Scientist: The surface this nanobody covers on an Acinetobacter diguanylate cyclase is a largely hydrophobic stretch of strands beside a helix, bordered by loops.

The target sequence is: MEKKISTNNIFSILLIDIDFFKRVNDTYGHEQGDLVLKYVAEIMQKNFRKNDVCCRYGGEEFIVLISNVSKNEAYQSAERFRQAIEQQFIENVGHITVSIGIAEWPKSSKDISEVFRIADKYLYEAKNSGRNCIRY

The starting binder is: QVQLQESGGGLVQAGGSLRLSCVASGRPISNDFMVWFRQAPGKERKFVAAIIRGLGIYAESVKGRFTISRDNAKNTVHLQMNSLKPEDTAVYYCHSVDLATFDEYWGKGTQVTVSS

Modelled complex:
């Protein structure tokens, strides 16, 4: 049995973008865009644990921080969330999707800034590979 | 460019409390990912706690004893350290990551010494 290296000192970062959010605002107006943001936040609260950090840090950009969870474990939570978003019907808008990039500190990098850059690169890859998916 | 200055370290007996502050200058840090690290002599730098907006995460070794918070009006991040143990002895560093650019900054550190 391999001795566990300090799992108490890891966390995973999920960077999340709402797919085609500008189109939602352009098509349905900013009131409907704000409703979409509220639905995403509500689904996020239901799909992540009480101690997970969930916040919006840009117009359509969200961050989830999960302590003591590797990126492979974080992927399971992220996929559940992605599916929950996809399945939600939003009145007047229909269905929306999200794209997600995941990275883990310190395994992805010892530098936290680089972990964010890696997660951002994976988010970019998710968007370029067809959206509505996770890269990690 | 952000400059970070830690304060509030010192010598305290086990079971005691200290409150660290990290004051930022250069620009607002209200949307930065702010982190406290600590480093004992000859050891690797270790994650202690981080905060984004008003929401914090903690290393297991400090959960329940340490609280991270921020005061955006003073451009300051705090670390309230309660129930201190000798193993908490370290230099504590404030670290920021700008979420717009991913540029990073480090403070010079403040020494915390917990005597048994």

Numbering is sequential along each chain, with no antibody scheme.

Colleague: Every structure here is a model, and every effect on binding is predicted from those models, not measured.

Scientist: The first round makes the binder mutations p.Leu55Phe and p.Gly56Pro in CDR2. What happens?

Colleague: The modelled interaction gets weaker, so the starting design remains the current lead. Phenylalanine rests against target Val53 as leucine does, and position 56 still only grazes it. These contacts don't explain the loss.

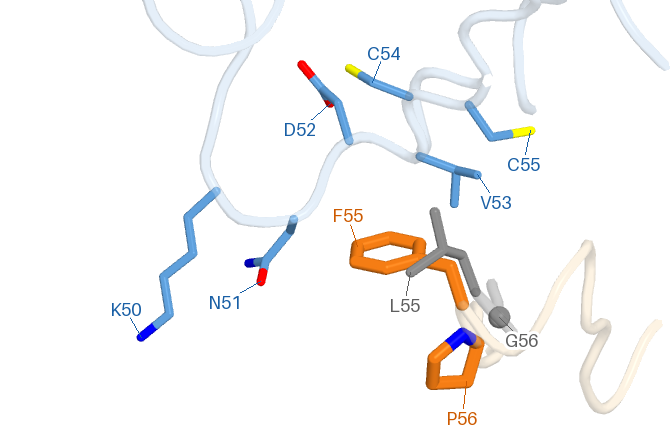
Mutations p.Leu55Phe and p.Gly56Pro near target Val53 and Cys55, with old side chains gray, new ones orange and target residues blue. The close-ups each come from a single predicted structure, whose polar contacts are dashed; the discussion ignores those that don't recur across predictions.

Scientist: What about p.Ile52Leu, also in CDR2?

Colleague: It is predicted to be helpful and is kept. Leucine retains target Cys55 and Ile63 and adds Leu65, so branching farther from the backbone may suit these hydrophobic strands. Meanwhile, binder Ile57 trades target Val53 and Leu65 for Ser67.

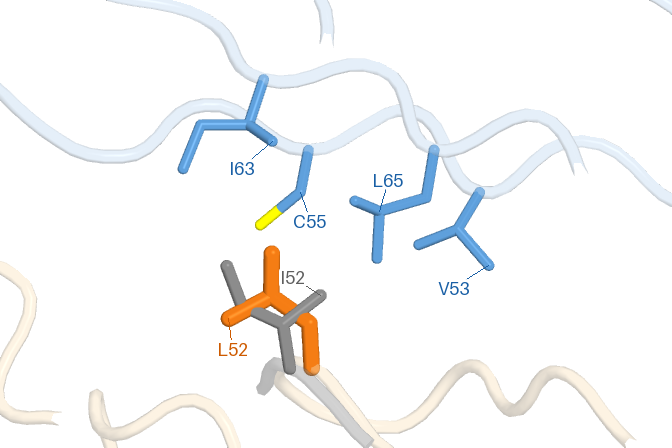
Mutation p.Ile52Leu among target Val53, Cys55, Ile63 and Leu65.

Scientist: And p.Leu52Trp with p.Val97Tyr in CDR3?

Colleague: That pair is predicted to be very harmful and is dropped. In the current lead, Leu52 meets the target's strands and Val97 its helix, at Ile112 and Ser113. The variant can't be placed reliably, so crowding by the rings is only a guess.

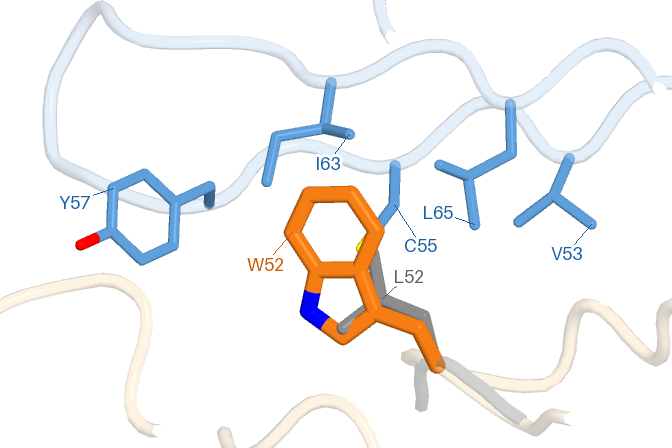
Mutation p.Leu52Trp laid onto the earlier design's pose, with target Cys55, Ile63 and Leu65.

Scientist: Suppose p.Leu52Trp comes with p.Leu99Val in CDR3?

Colleague: The modelled interaction gets much weaker, and neither stays. Tryptophan reaches target Tyr57 but loses Leu65. Valine keeps target Tyr57 and Phe116 but lacks leucine's backbone hydrogen bond to the former. Tryptophan's bulk is a suspect in both rounds, though neither isolates it.

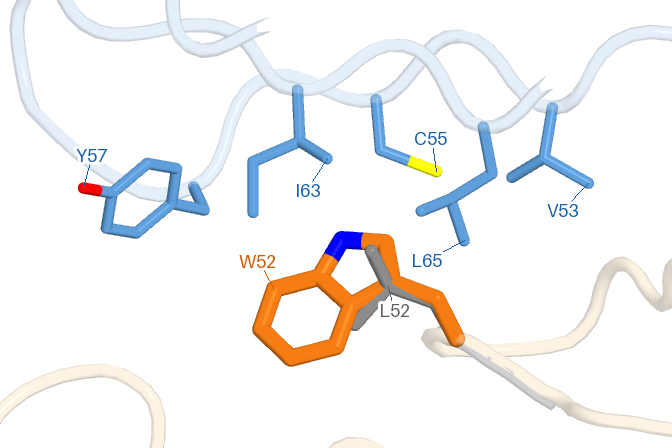
Mutation p.Leu52Trp beside target Cys55, Tyr57, Ile63 and Leu65.

Scientist: How do p.Gly56Lys in CDR2 and p.Thr101Ile in CDR3 fare?

Colleague: They are predicted to be very harmful together and are discarded. Before and after, these positions only brush target Val53 and Arg117, respectively. Nearby contacts shift, with binder Leu52 losing target Leu65, but nothing clearly explains so large an effect.

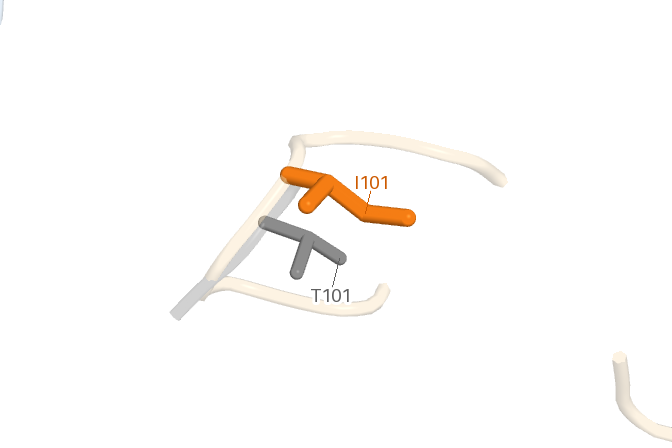
Mutation p.Thr101Ile, with no target residue close enough to draw.

Scientist: What comes of p.Gly56Ser with p.Phe102Tyr in CDR3?

Colleague: A stronger modelled interaction makes this the current lead. Serine hardly reaches target Val53. Tyrosine stays against target Phe116 and Arg117, but loses Asp120 and the backbone hydrogen bond to Arg117. Binder framework residues Lys46 and Phe47 pick up target Asn9, so the benefit may be indirect.

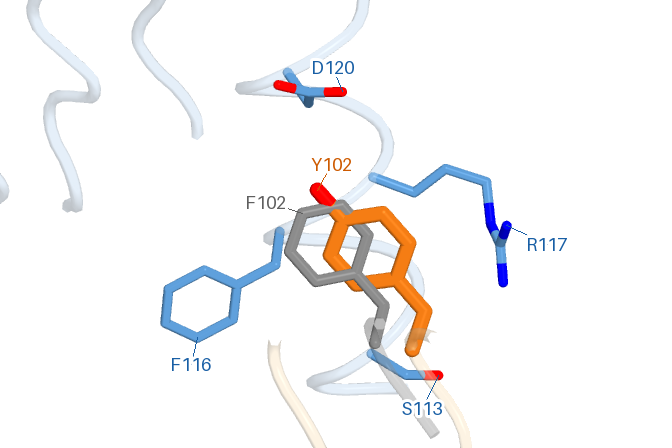
Mutation p.Phe102Tyr beside target Phe116, Arg117 and Asp120.

Scientist: And p.Leu55Gln in CDR2 with p.Ala100Arg in CDR3?

Colleague: The pair is predicted to be helpful, and both carry forward. Glutamine keeps leucine's contact with target Val53 and hydrogen-bonds to the backbone of target Cys54, which a leucine side chain cannot do. Arginine, like alanine, only skims target Tyr57. Binder Tyr102 also recovers the contacts lost last round, so the credit can't be assigned.

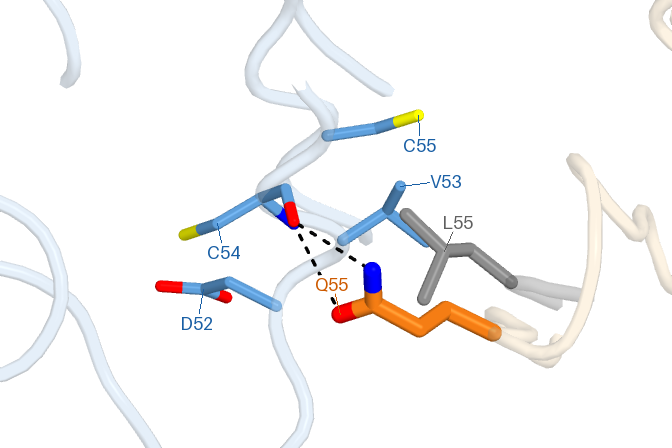
Mutation p.Leu55Gln alongside target Val53, Cys54 and Cys55.

Scientist: What does p.Arg53Met do in CDR2?

Colleague: It is predicted to be harmless, without earning a place. Methionine keeps target Cys55 and adds Tyr57, suggesting that a positive charge isn't essential here.

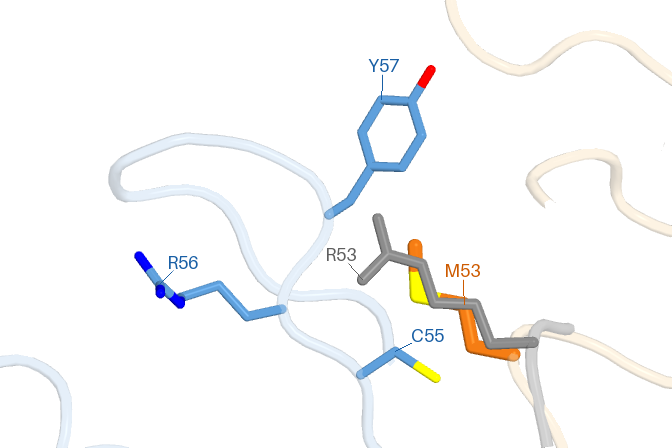
Mutation p.Arg53Met near target Cys55, Arg56 and Tyr57.

Scientist: How about p.Phe33Leu in CDR1, with p.Leu99Val and p.Glu104Ser in CDR3?

Colleague: The modelled interaction gets stronger, and all three join the current lead. Leucine holds target Leu65 and Phe116 while giving up Phe11 and Ile112. Valine adds target Ile63 to Tyr57 and Phe116. Serine preserves the hydrogen bond to target Ser113 and removes a negative charge near target Asp111. Less repulsion is a plausible reason, but no mutation is tested alone.

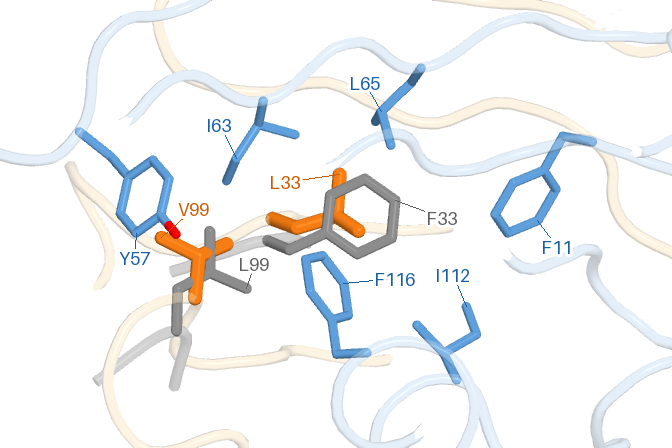
Mutations p.Phe33Leu and p.Leu99Val among target Tyr57, Ile63, Leu65 and Phe116.

Scientist: And p.His95Asn in CDR3?

Colleague: The modelled interaction is about the same, so histidine stays. Either residue scarcely meets target Ile112. A few contacts vanish elsewhere, including binder Ser104's hydrogen bond, at no evident cost.

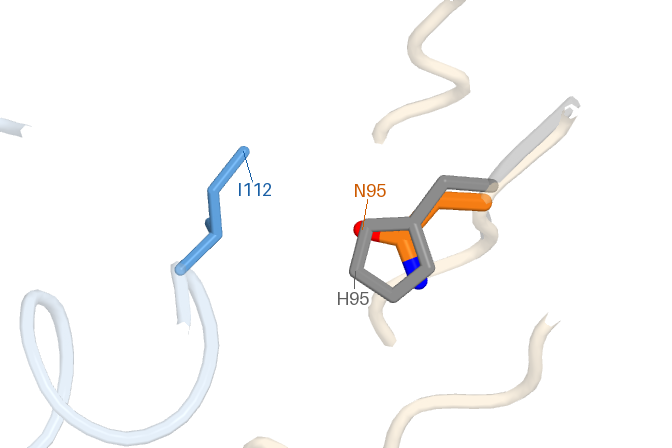
Mutation p.His95Asn near target Ile112.

Scientist: What follows from p.Ser104Leu?

Colleague: It is predicted to be harmful, and serine remains. Leucine leans on target Ile112 and Ser113 but gives up the hydrogen bond. The site probably prefers a polar side chain, although the previous round suggests that this bond isn't the whole explanation.

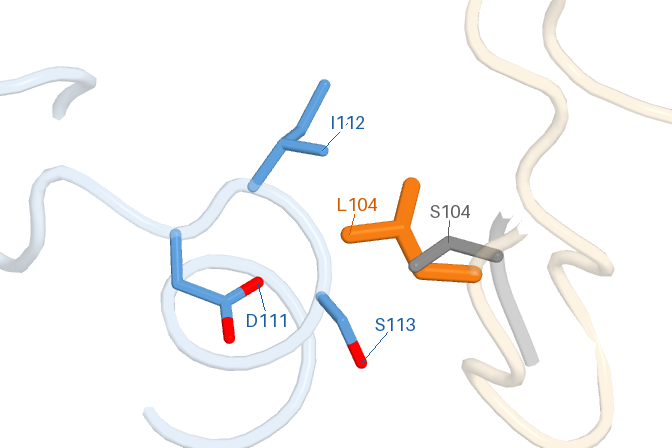
Mutation p.Ser104Leu beside target Asp111, Ile112 and Ser113.

Scientist: What about p.Arg53Asn and p.Ile57Tyr in CDR2, plus p.Val99Phe?

Colleague: The modelled interaction becomes far weaker, so none is kept. Asparagine loses arginine's hydrogen bond to the backbone of target Arg56. The new tyrosine keeps target Ser67 but exchanges Phe11, Asp52 and Leu65 for Val53. Phenylalanine has the same partners as valine. Poorer hydrophobic packing at binder position 57 may contribute, but the causes can't be separated.

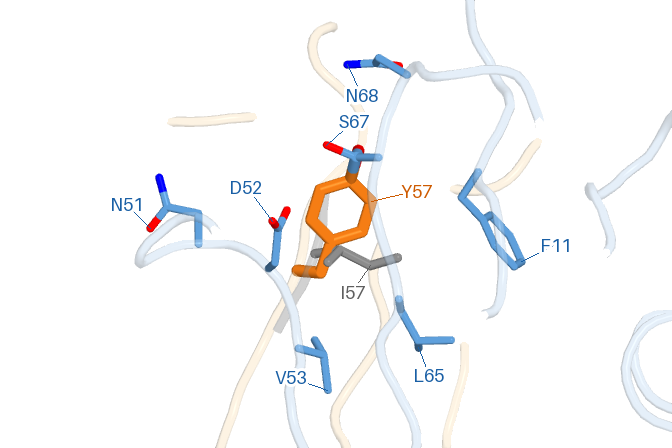
Mutation p.Ile57Tyr with target Phe11, Val53, Leu65 and Ser67.

Scientist: How does p.Arg100Tyr fare?

Colleague: It is predicted to be harmless, with no real gain, and arginine stays. In the current lead, Arg100 now hydrogen-bonds to the backbone of target Tyr57 and forms a salt bridge with target Glu61. Tyrosine keeps the hydrogen bond and lies against target Tyr57, perhaps offsetting the lost salt bridge.

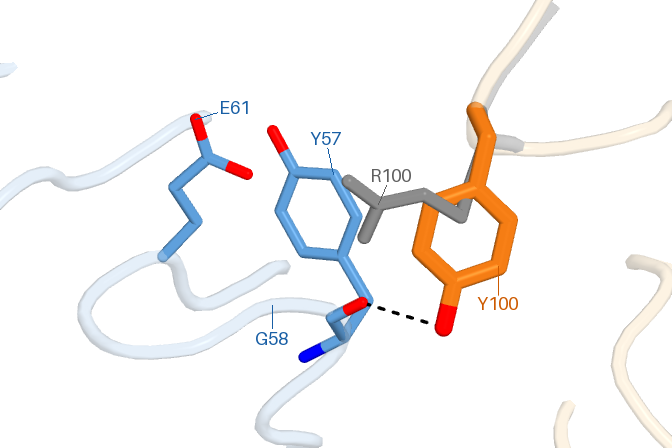
Mutation p.Arg100Tyr near target Tyr57, Gly58 and Glu61.

Scientist: And p.Ser56Gly with p.Tyr58Glu in CDR2?

Colleague: Together they weaken the modelled interaction and are set aside. Position 56 remains at the fringe of target Asn51 and Val53. Binder Tyr58 makes backbone hydrogen bonds to target Ser67 and Asn68, and glutamate keeps only the first. Binder Ile57 also loses target Phe11, so the loop may settle differently.

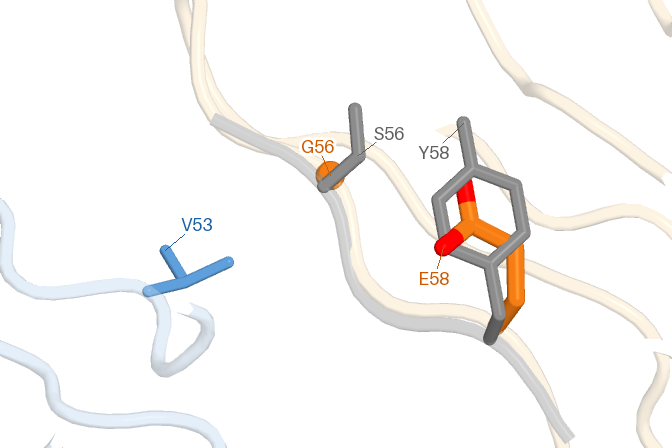
Mutations p.Tyr58Glu and p.Ser56Gly, with target Val53.

Scientist: What happens with p.Arg53Lys and p.Val97Leu?

Colleague: There is little change in the modelled interaction, and the current lead stands. Lysine keeps the bond to target Arg56's backbone but loses Cys55. Leucine retains target Phe116 and swaps Ile112 for Ser113, while binder Val99 loses target Phe116. Similar chemistry seems to be tolerated.

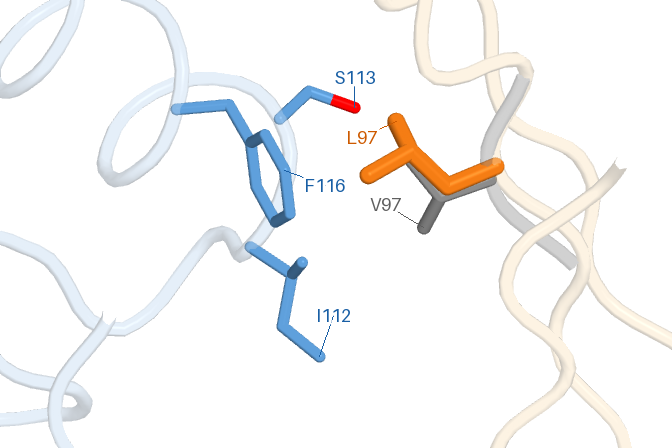
Mutation p.Val97Leu beside target Ile112, Ser113 and Phe116.

Scientist: Which design is best overall?

Colleague: It carries p.Phe33Leu, p.Ile52Leu, p.Leu55Gln, p.Gly56Ser, p.Leu99Val, p.Ala100Arg, p.Phe102Tyr and p.Glu104Ser. Its modelled interaction is far stronger than the starting design's, and its interface is confidently predicted.

Its sequence is: QVQLQESGGGLVQAGGSLRLSCVASGRPISNDLMVWFRQAPGKERKFVAAILRGQSIYAESVKGRFTISRDNAKNTVHLQMNSLKPEDTAVYYCHSVDVRTYDSYWGKGTQVTVSS

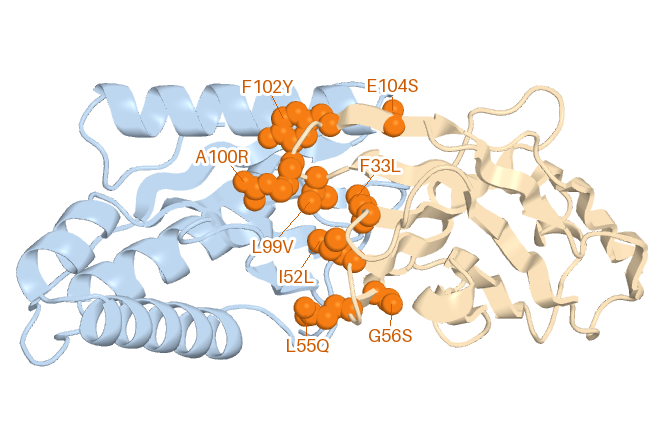
The whole final complex, with the target pale blue, the binder pale orange and side chains that differ from the start as orange spheres.

Scientist: So what does this target want from a binder?

Colleague: The predictions favor aliphatic side chains at binder positions 33, 52, 57, 97 and 99, covering target Phe11, Ile63, Leu65, Ile112 and Phe116. Only leucine at 52 shows its benefit in isolation. Aromatic binder residues extend the patch, with Phe37 and Phe47 on target Trp105, and Tyr102 along the target's helix.

Around that core, they favor hydrogen-bonding partners: binder Gln55, Arg53 and Arg100 for the target's backbone, though the latter two tolerate substitutes, and a small, neutral Ser104 for target Ser113. They argue against leucine at binder position 104 and, less certainly because the mutations come in groups, against aromatic rings at 52, 55, 57, 97 or 99, proline or lysine at 56, glutamate at 58 and isoleucine at 101.